The target is a SnoaL-like domain-containing protein from Massarineae, possibly a single domain of it. The site combines helices, strands and loops, with many nonpolar side chains, and the binder was a 112-residue nanobody. Structures and binding effects alike came from computation rather than measurement.

Target sequence: MKLFPILSSTALFLSGVHAIAAGPSTREAITDTLLTFYRSLDLKSESLLRSTTTPDLVFDGTAFASIGVGAPDPMVGQDVIAPALIASLPMTTSHNLANLRVVFHLEGAKANVTAYVLAYHYKLLSEPAESTSNVYLMSNFVEGLARRESGVWKLERVRLEPFFQSGNLEVMGLGA

Starting nanobody: EVQLVESGGGLVQAGGSLRLSCVASGIDIKLLRDAWYRQPPGNERDWVATIRFFMVKYADSVKGRFTVSRDNAKNTLYLQMNSLEPEDTATYYCWDETSKIWGQGTLVTVSS

This is the structural model for those sequences.
């Protein structure tokens, strides 16, 4: 790995030989895994979601308790998470990622991939008297832990940390 | 056939705690949009809380005192009720919006 060493500016000259970072295709592949995970939610595709995750996946949204909407425990297992997550998003969604970053673990088989996510949720309401808004926005940080499995990078852990929410929680099925 | 059965109700003094259970059959609870409601004596059913995947929302009157959770292995939804007040006296029902099925209810009585 050519990593720019953690060393000072002077240390860059000491390294003098080939500074080769993880190849663009490797970092791109890990980034594509996280992007595809979120695209699977917008497409409502359980099979696509499964293709980006490991059987032992952990999904941890417990930090949303800090804004009053988090369940107390993470979900564990791809077979539990994949169908439940897709079923929870029957409305129109658009997950928008920015500030993507990949940090490799020293042994090269795992990496953290992080991003900011702005999730747009939209539902045409059938009865106007039950809602004044068709939109719910969720803004959060996502931290994925990716591992290489049979030549493919997959997420073994997804943790969300909220920035804010806005709009009508009834769009999410969380109203009365 | 989808069925929801509540249990865990009873008589408790103000300030006490109870945990209600809702056991589902005929459907996987992890795929549900589930809610707790309560019906005080002589009144209509009031919404208490809803859970969906990693998200949960509570009615303002119970926020900070009640906690909803799931046990997927037991196909069970829980309502942990702490710091109970006489105004919490009601029959508590679980509701599944997907199947449109109510449980039979479990009575909670909070004495002063």
């Amino acid at each position: 790995m050519k990593l720019f060493p953690i060393l000072s500016s002077t240390a860059l000259f000491l390294s003098g030989v080939h500074a080769i970072a993880a190849g663009p295709s490797t970092r791109e592949a890990i980034t594509d895994t996280l992007l595809t995970f979120y695209r699977s939610l917008d497409l409502k595709s359980e099979s696509l979601l499964r293709s980006t995750t490991t059987p032992d996946l952990v999904f941890d949204g417990t930090a949303f308790a800090s804004i009053g909407v988090g369940a107390p425990d993470p979900m564990v297992g791809q077979d539990v998470i994949a169908p439940a997550l897709i079923a929870s998003l029957p409305m129109t969604t658009s997950h928008n990622l920015a500030n993507l970053r990949v940090v490799f673990h020293l042994e090269g088989a795992k990496a953290n991939v992080t991003a900011y996510v702005l999730a747009y949720h939209y539902k045409l309401l059938s009865e106007p008297a039950e809602s004044t808004s068709n939109v719910y926005l969720m803004s959060n940080f996502v931290e994925g832990l990716a591992r290489r499995e049979s030549g493919v990078w997959k997420l073994e852990r997804v943790r969300l940390e909220p920035f804010f929410q806005s709009g009508n929680l009834e769009v999410m099925g969380l109203g009365a | 056939e989808v069925q929801l059965v509540e249990s865990g109700g009873g008589l408790v003094q103000a300030g006490g705690s109870l945990r209600l259970s809702c056991v589902a059959s005929g459907i996987d609870i992890k795929l549900l949009r589930d809610a707790w409601y309560r019906q005080p004596p002589g009144n209509e059913r009031d919404w208490v809380a809803t859970i969906r995947f990693f998200m949960v929302k509570y009615a303002d009157s119970v926020k900070g005192r009640f906690t909803v959770s799931r046990d997927n292995a037991k196909n069970t939804l829980y309502l942990q009720m702490n710091s109970l007040e006489p105004e919490d006296t009601a029959t508590y029902y679980c509701w599944d919006e997907t199947s449109k099925i109510w449980g039979q209810g479990t009575l909670v009585t909070v004495s002063s």

Numbering runs sequentially along each chain, not by an antibody scheme. All substitutions were in the nanobody.

## Trial 1: Lys30→Ala

Lys30→Ala, in CDR1, outperformed the starting design in silico. Lysine had rested against the target's Val80, whereas alanine only grazed Met75, Val80 and Ala84. Nanobody Arg33 also gained hydrogen bonds to the backbone of target Gly173 and Gly175. Removing a long, charged side chain from a nonpolar patch may have let the loop settle. Ala30 was carried forward.

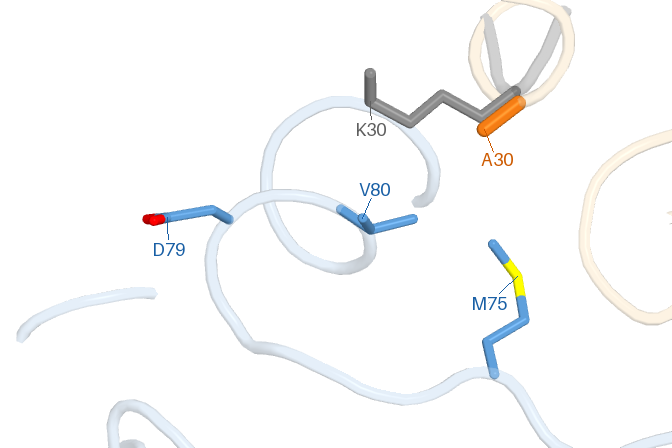
Lys30→Ala near target Met75, Asp79 and Val80, with the old side chain gray, the new one orange and target residues blue. In every panel, a dashed line is a polar contact in that particular model; only those that persist from model to model count as bonds in the text.

## Trial 2: Phe53→Leu

With Phe53→Leu in CDR2, the nanobody was predicted to bind far worse than the best design so far. Phenylalanine had occupied a largely hydrophobic pocket formed by target Phe59, Met75, Ile81, Ala84, Leu85 and Ser88. Leucine no longer reached Phe59 or Ile81, suggesting that hydrophobicity without the ring's shape was not enough.

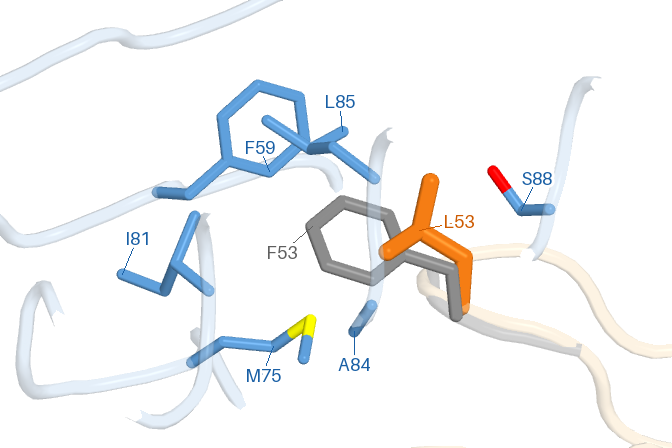
Phe53→Leu among target Phe59, Met75, Ile81 and Leu85.

## Trial 3: Arg52→Val

Arg52→Val, also in CDR2, was expected to help binding. Arginine had hydrogen-bonded to the backbone of target Ala87 and Met172 and touched Ser88 and Pro90. Valine kept only Ser88 and added Leu174, while nanobody Arg33 lost its bond to target Gly175. Compact nonpolar packing apparently outweighed those hydrogen bonds, perhaps because confining a flexible, charged arginine is costly. Val52 was kept.

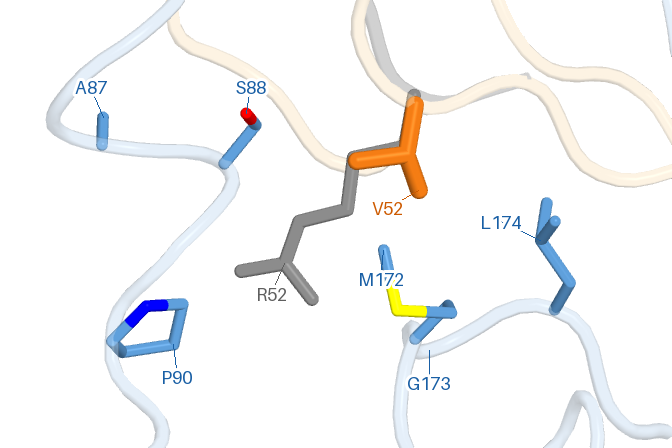
Arg52→Val beside target Ala87, Ser88, Met172 and Leu174.

## Trial 4: Leu31→Thr, Arg33→Asp, Val56→Leu

Together, Leu31→Thr and Arg33→Asp in CDR1 and Val56→Leu in CDR2 underperformed the best design so far in silico. Thr31 still touched target Pro83 and Ala84, but Asp33 lost arginine's hydrogen bond to Gly173; a carboxylate cannot donate one to a backbone carbonyl. Leu56 kept its backbone bond to target Val69 while its packing moved from Gly70 to Ala71. Elsewhere, nanobody Phe53 lost target Ser88, and framework Thr67 and Ser69 lost target Pro72. No single substitution could be blamed.

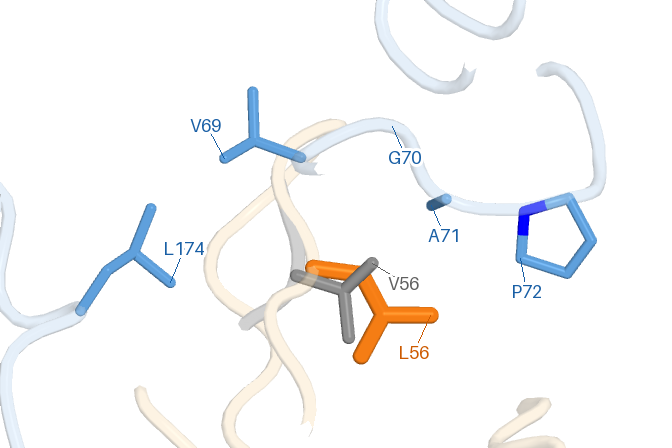
Val56→Leu along target Val69, Gly70, Ala71 and Pro72.

## Trial 5: Phe53→Trp

Phe53→Trp was predicted to diminish binding sharply. Tryptophan touched the same target pocket residues except Ser88, and nanobody Val52 picked up target Gly173. Such small contact changes hardly explained the drop, though the larger ring may have fitted poorly.

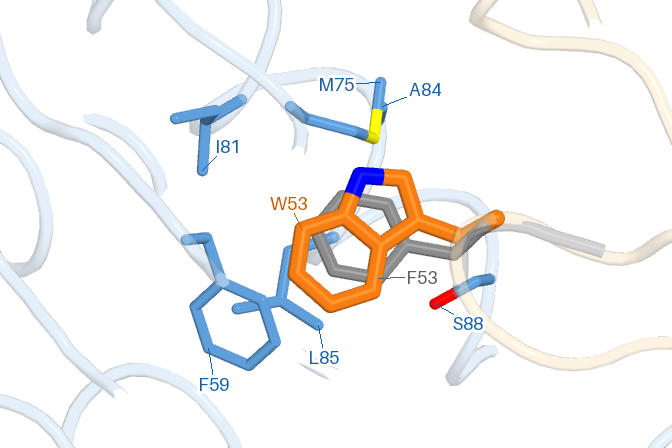
Phe53→Trp with target Phe59, Ile81, Leu85 and Ser88.

## Trial 6: Met55→Ile

The design carrying Met55→Ile in CDR2 underperformed the best design so far by a wide margin in silico. Methionine had lain against target Val69, Tyr136, Met138 and Leu174. Isoleucine lost Tyr136, and neighbouring nanobody Val56 lost target Gly70. A shorter, branched side chain probably could not follow methionine's flexible path into this recess.

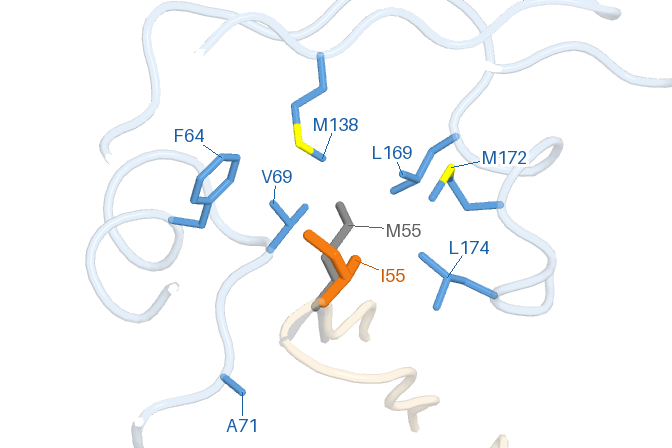
Met55→Ile near target Val69, Met138 and Leu174.

## Trial 7: Phe54→Trp

Phe54→Trp, in CDR2, was expected to hurt binding. Both rings contacted target Phe59, Gly61, Phe64, Met138 and Leu160, and the backbone hydrogen bond to Ala71 survived. The unchanged contacts left the result unexplained, but the extra bulk brought no new partner.

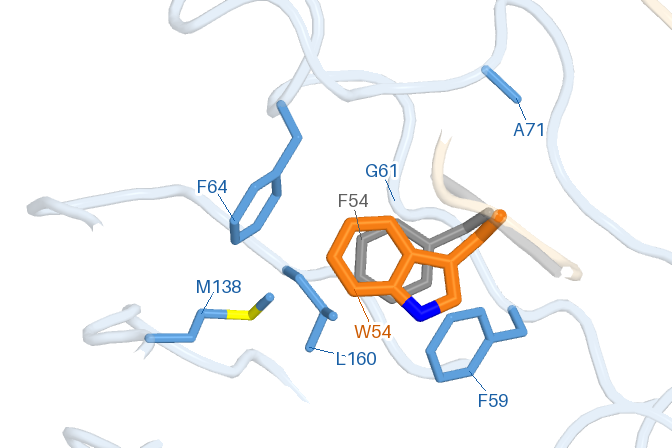
Phe54→Trp among target Phe59, Phe64, Met138 and Leu160.

## Trial 8: Phe53→Val

Predicted binding was worse with Phe53→Val than in the best design so far. Like leucine, valine kept target Met75, Ala84, Leu85 and Ser88 but missed Phe59 and Ile81, presumably leaving part of the pocket empty. The contacts did not show why its penalty was milder than leucine's.

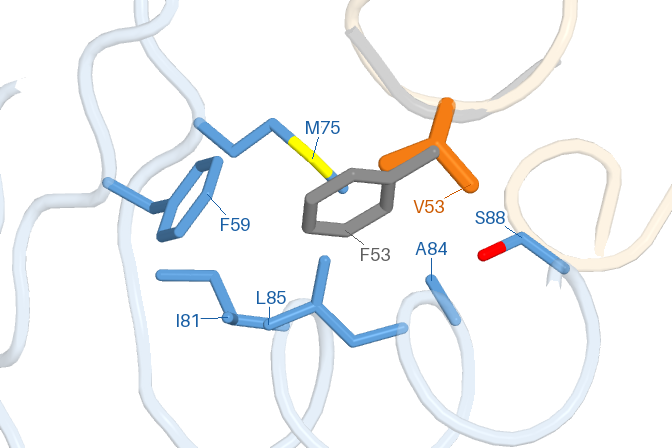
Phe53→Val with target Phe59, Met75, Ile81 and Ala84.

## Trial 9: Arg33→Glu, Phe54→Leu, Lys57→Asn

Arg33→Glu in CDR1, combined with Phe54→Leu and Lys57→Asn in CDR2, was predicted to diminish binding greatly. Glu33 touched target Gly173 without hydrogen-bonding to it. Leu54 kept Phe59 and the Ala71 backbone bond and added Met75, but gave up Gly61, Phe64, Met138 and Leu160. Asn57 retained lysine's contacts with target Leu169 and Leu174 and bonded to the latter's backbone. Nanobody Met55 and Val56 also lost target Met138 and Gly70, respectively. The vacated pocket at position 54 was a plausible cause, though it was not isolated.

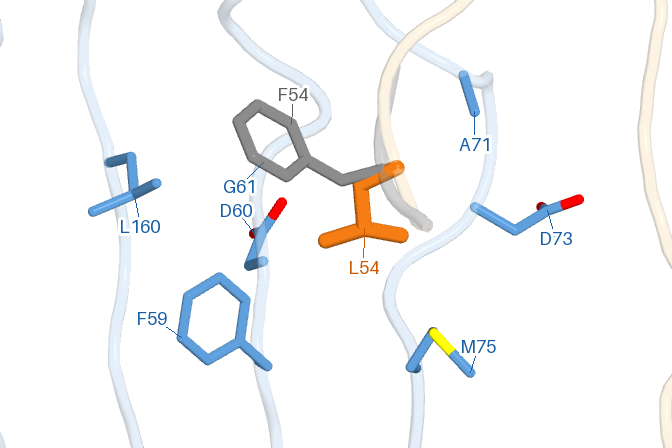
Phe54→Leu near target Phe59, Gly61, Met75 and Leu160.

## Trial 10: Phe53→Gly

In silico, Phe53→Gly underperformed the best design so far. With no side chain, the position merely brushed target Met75 and Ser88, and nanobody Ser69 lost target Pro72. Emptying the pocket likely hurt, yet the penalty was smaller than with leucine or tryptophan, so side-chain size alone did not order the outcomes.

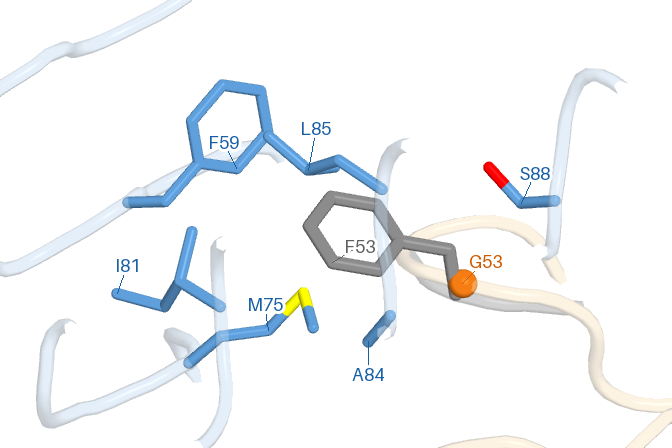
Phe53→Gly amid target Phe59, Met75, Leu85 and Ser88.

## Trial 11: Leu31→Phe, Phe54→Tyr, Met55→Leu

Combining Leu31→Phe, Phe54→Tyr and Met55→Leu was expected to hurt binding. In CDR1, Phe31 simply kept target Pro83 and Ala84. In CDR2, Tyr54 lost target Met138, and Leu55 exchanged Tyr136 for Phe64. A hydroxyl in a nonpolar pocket or a shorter reach at position 55 could each have contributed.

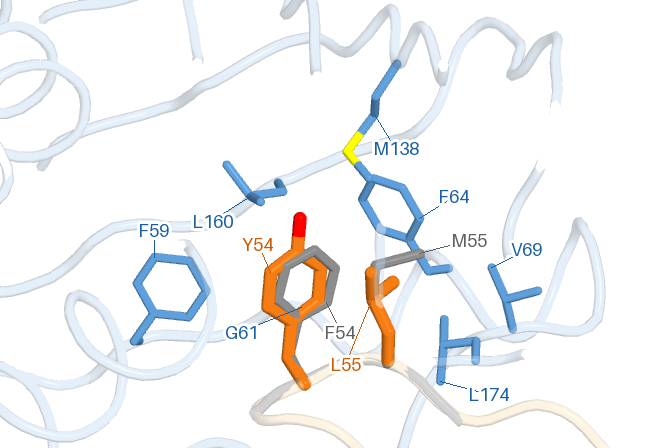
Phe54→Tyr and Met55→Leu with target Phe59, Phe64, Val69 and Met138.

## Trial 12: Ala30→Leu, Ile51→Asn, Lys57→Arg

A nanobody with Ala30→Leu, Ile51→Asn and Lys57→Arg was predicted to bind much worse than the best design so far. Leu30 pressed more firmly on target Met75 and Val80, and Arg57 added a hydrogen bond to the Leu174 backbone. Asn51, in CDR2, lost isoleucine's faint contact with target Ala71, while nanobody Thr67 and Ser69 left target Pro72. A polar residue at 51 may have unsettled the loop, but the substitutions' effects could not be separated.

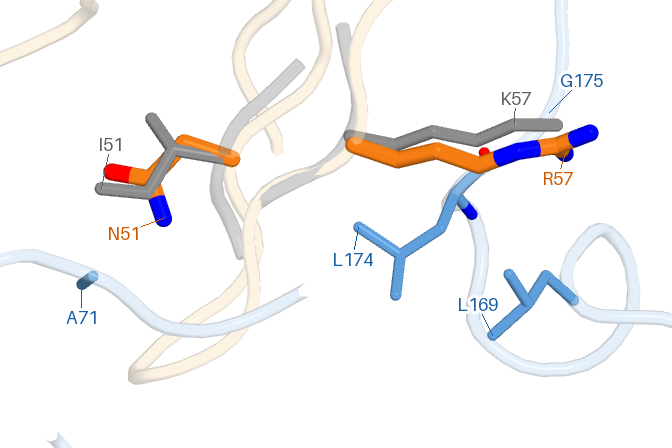
Lys57→Arg and Ile51→Asn near target Ala71, Leu169 and Leu174.

## Trial 13: Lys57→Arg, Glu97→Lys, Lys100→Gly

Lys57→Arg, with Glu97→Lys and Lys100→Gly in CDR3, left predicted binding about the same. Arg57 lay against target Leu169 and Leu174 as lysine had. Lys97 came lightly against target Gly173, Gly175 and Ala176, where glutamate had made no lasting contact, and position 100 had no stable partner before or after. The interface changed little, and the set was not kept.

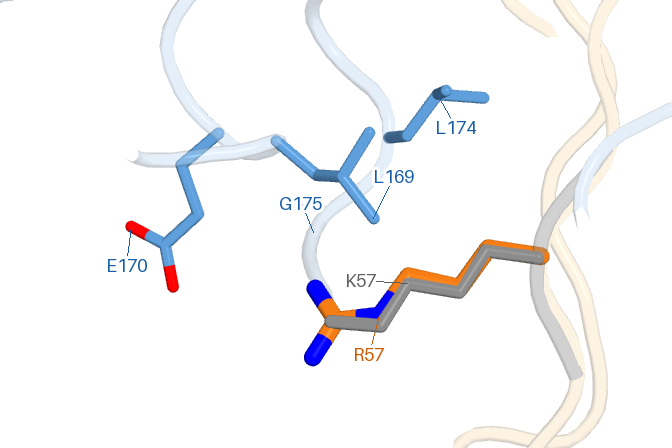
Lys57→Arg beside target Leu169, Glu170 and Leu174.

## Trial 14: Ala30→Phe, Phe54→Tyr, Val56→Leu

Ala30→Phe, Phe54→Tyr and Val56→Leu jointly underperformed the best design so far in silico. Phe30 touched only target Val80, Tyr54 again lost Met138, and Leu56 again shifted from Gly70 to Ala71. Nanobody Met55, Lys57 and Thr67 lost target Met138, Leu174 and Pro72, respectively. The added bulk may have nudged CDR2 out of place.

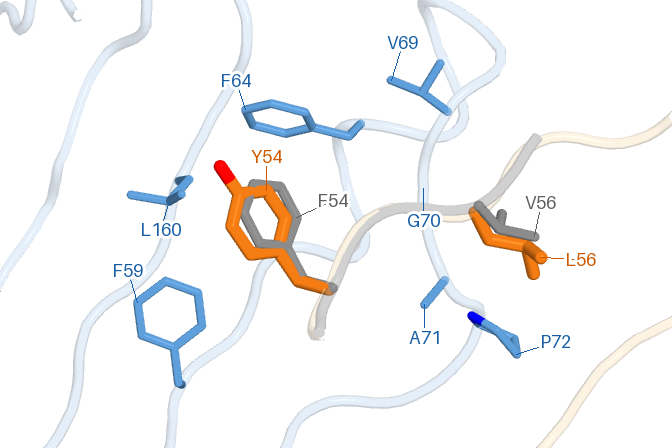
Phe54→Tyr and Val56→Leu with target Phe59, Gly70, Ala71 and Leu160.

## Trial 15: Leu31→Trp

Leu31→Trp, in CDR1, was predicted to diminish binding. Tryptophan met the same target helix residues as leucine, Pro83 and Ala84. The contacts offered no explanation beyond showing that the larger ring found nothing more to hold.

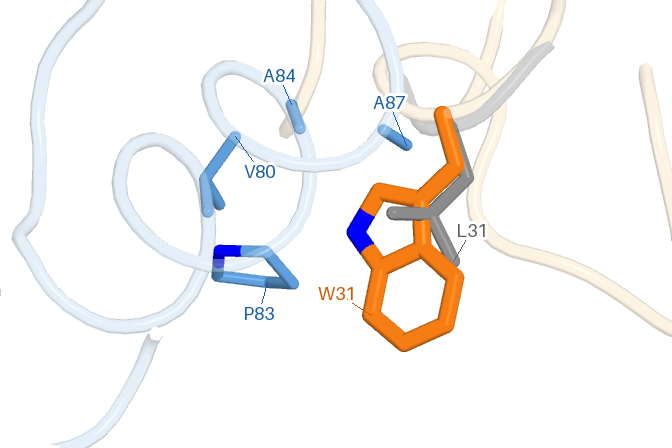
Leu31→Trp beside target Val80, Pro83, Ala84 and Ala87.

## Trial 16: Asp28→Pro, Asp34→Ile, Glu97→Lys

Asp28→Pro and Asp34→Ile in CDR1, together with Glu97→Lys in CDR3, were predicted to boost binding. Positions 28 and 34 had no lasting target contact before or after. Lys97 now hydrogen-bonded to the backbone of Gly175 and Ala176 at the end of the target chain, and nanobody Arg33 gained a bond to the Ala87 backbone. Lys97 had been part of a neutral set in trial 13, so its new partners may have helped position it, or helped independently by shaping CDR1. All three were kept.

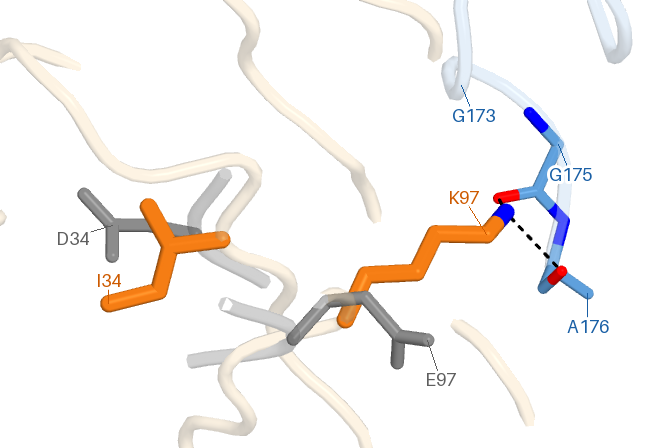
Glu97→Lys and Asp34→Ile with target Gly173, Gly175 and Ala176.

## The resulting design

The best design overall carried Asp28→Pro, Lys30→Ala, Asp34→Ile, Arg52→Val and Glu97→Lys. It was predicted to bind far better than the starting nanobody, with a confidently modelled interface.

Final nanobody: EVQLVESGGGLVQAGGSLRLSCVASGIPIALLRIAWYRQPPGNERDWVATIVFFMVKYADSVKGRFTVSRDNAKNTLYLQMNSLEPEDTATYYCWDKTSKIWGQGTLVTVSS

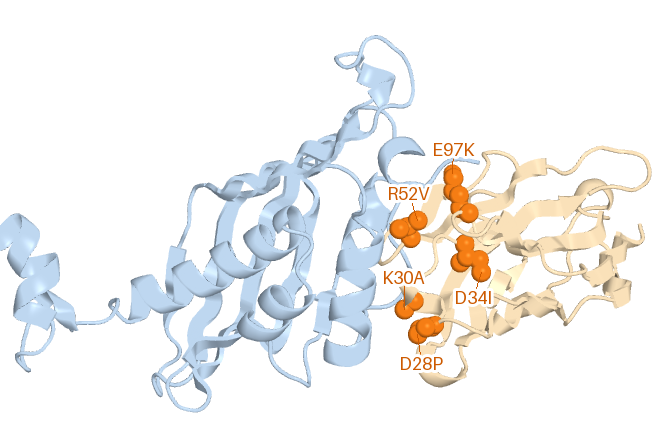
The final complex, with the target pale blue, the nanobody pale orange and side chains that differ from the start as orange spheres.

## What the target wants

The predictions favored a closely fitted hydrophobic CDR2. Nanobody Phe53 filled the pocket around target Phe59, Ile81 and Leu85, Phe54 sat against target Phe64, Met138 and Leu160, and Met55 reached target Tyr136. Every design replacing one of them fared worse, even with similar side chains. Nanobody residues 54 and 56 also formed backbone bonds with target Ala71 and Val69.

Around that core, the predictions favored small nonpolar residues at nanobody positions 30 and 52, and leucine over tryptophan at 31. Position 57 appeared to accept lysine or arginine against target Leu169 and Leu174. Hydrogen-bond donors at 33 and 97 seemed to suit the target's backbone, though the evidence came only from combined substitutions, as it did for Pro28 and Ile34.

The predictions argued against resizing the rings at 53 and 54, putting a branched residue at 55, or placing long, charged side chains at 30 and 52. Less certainly, they disfavored acids at 33, asparagine at 51 and leucine at 56.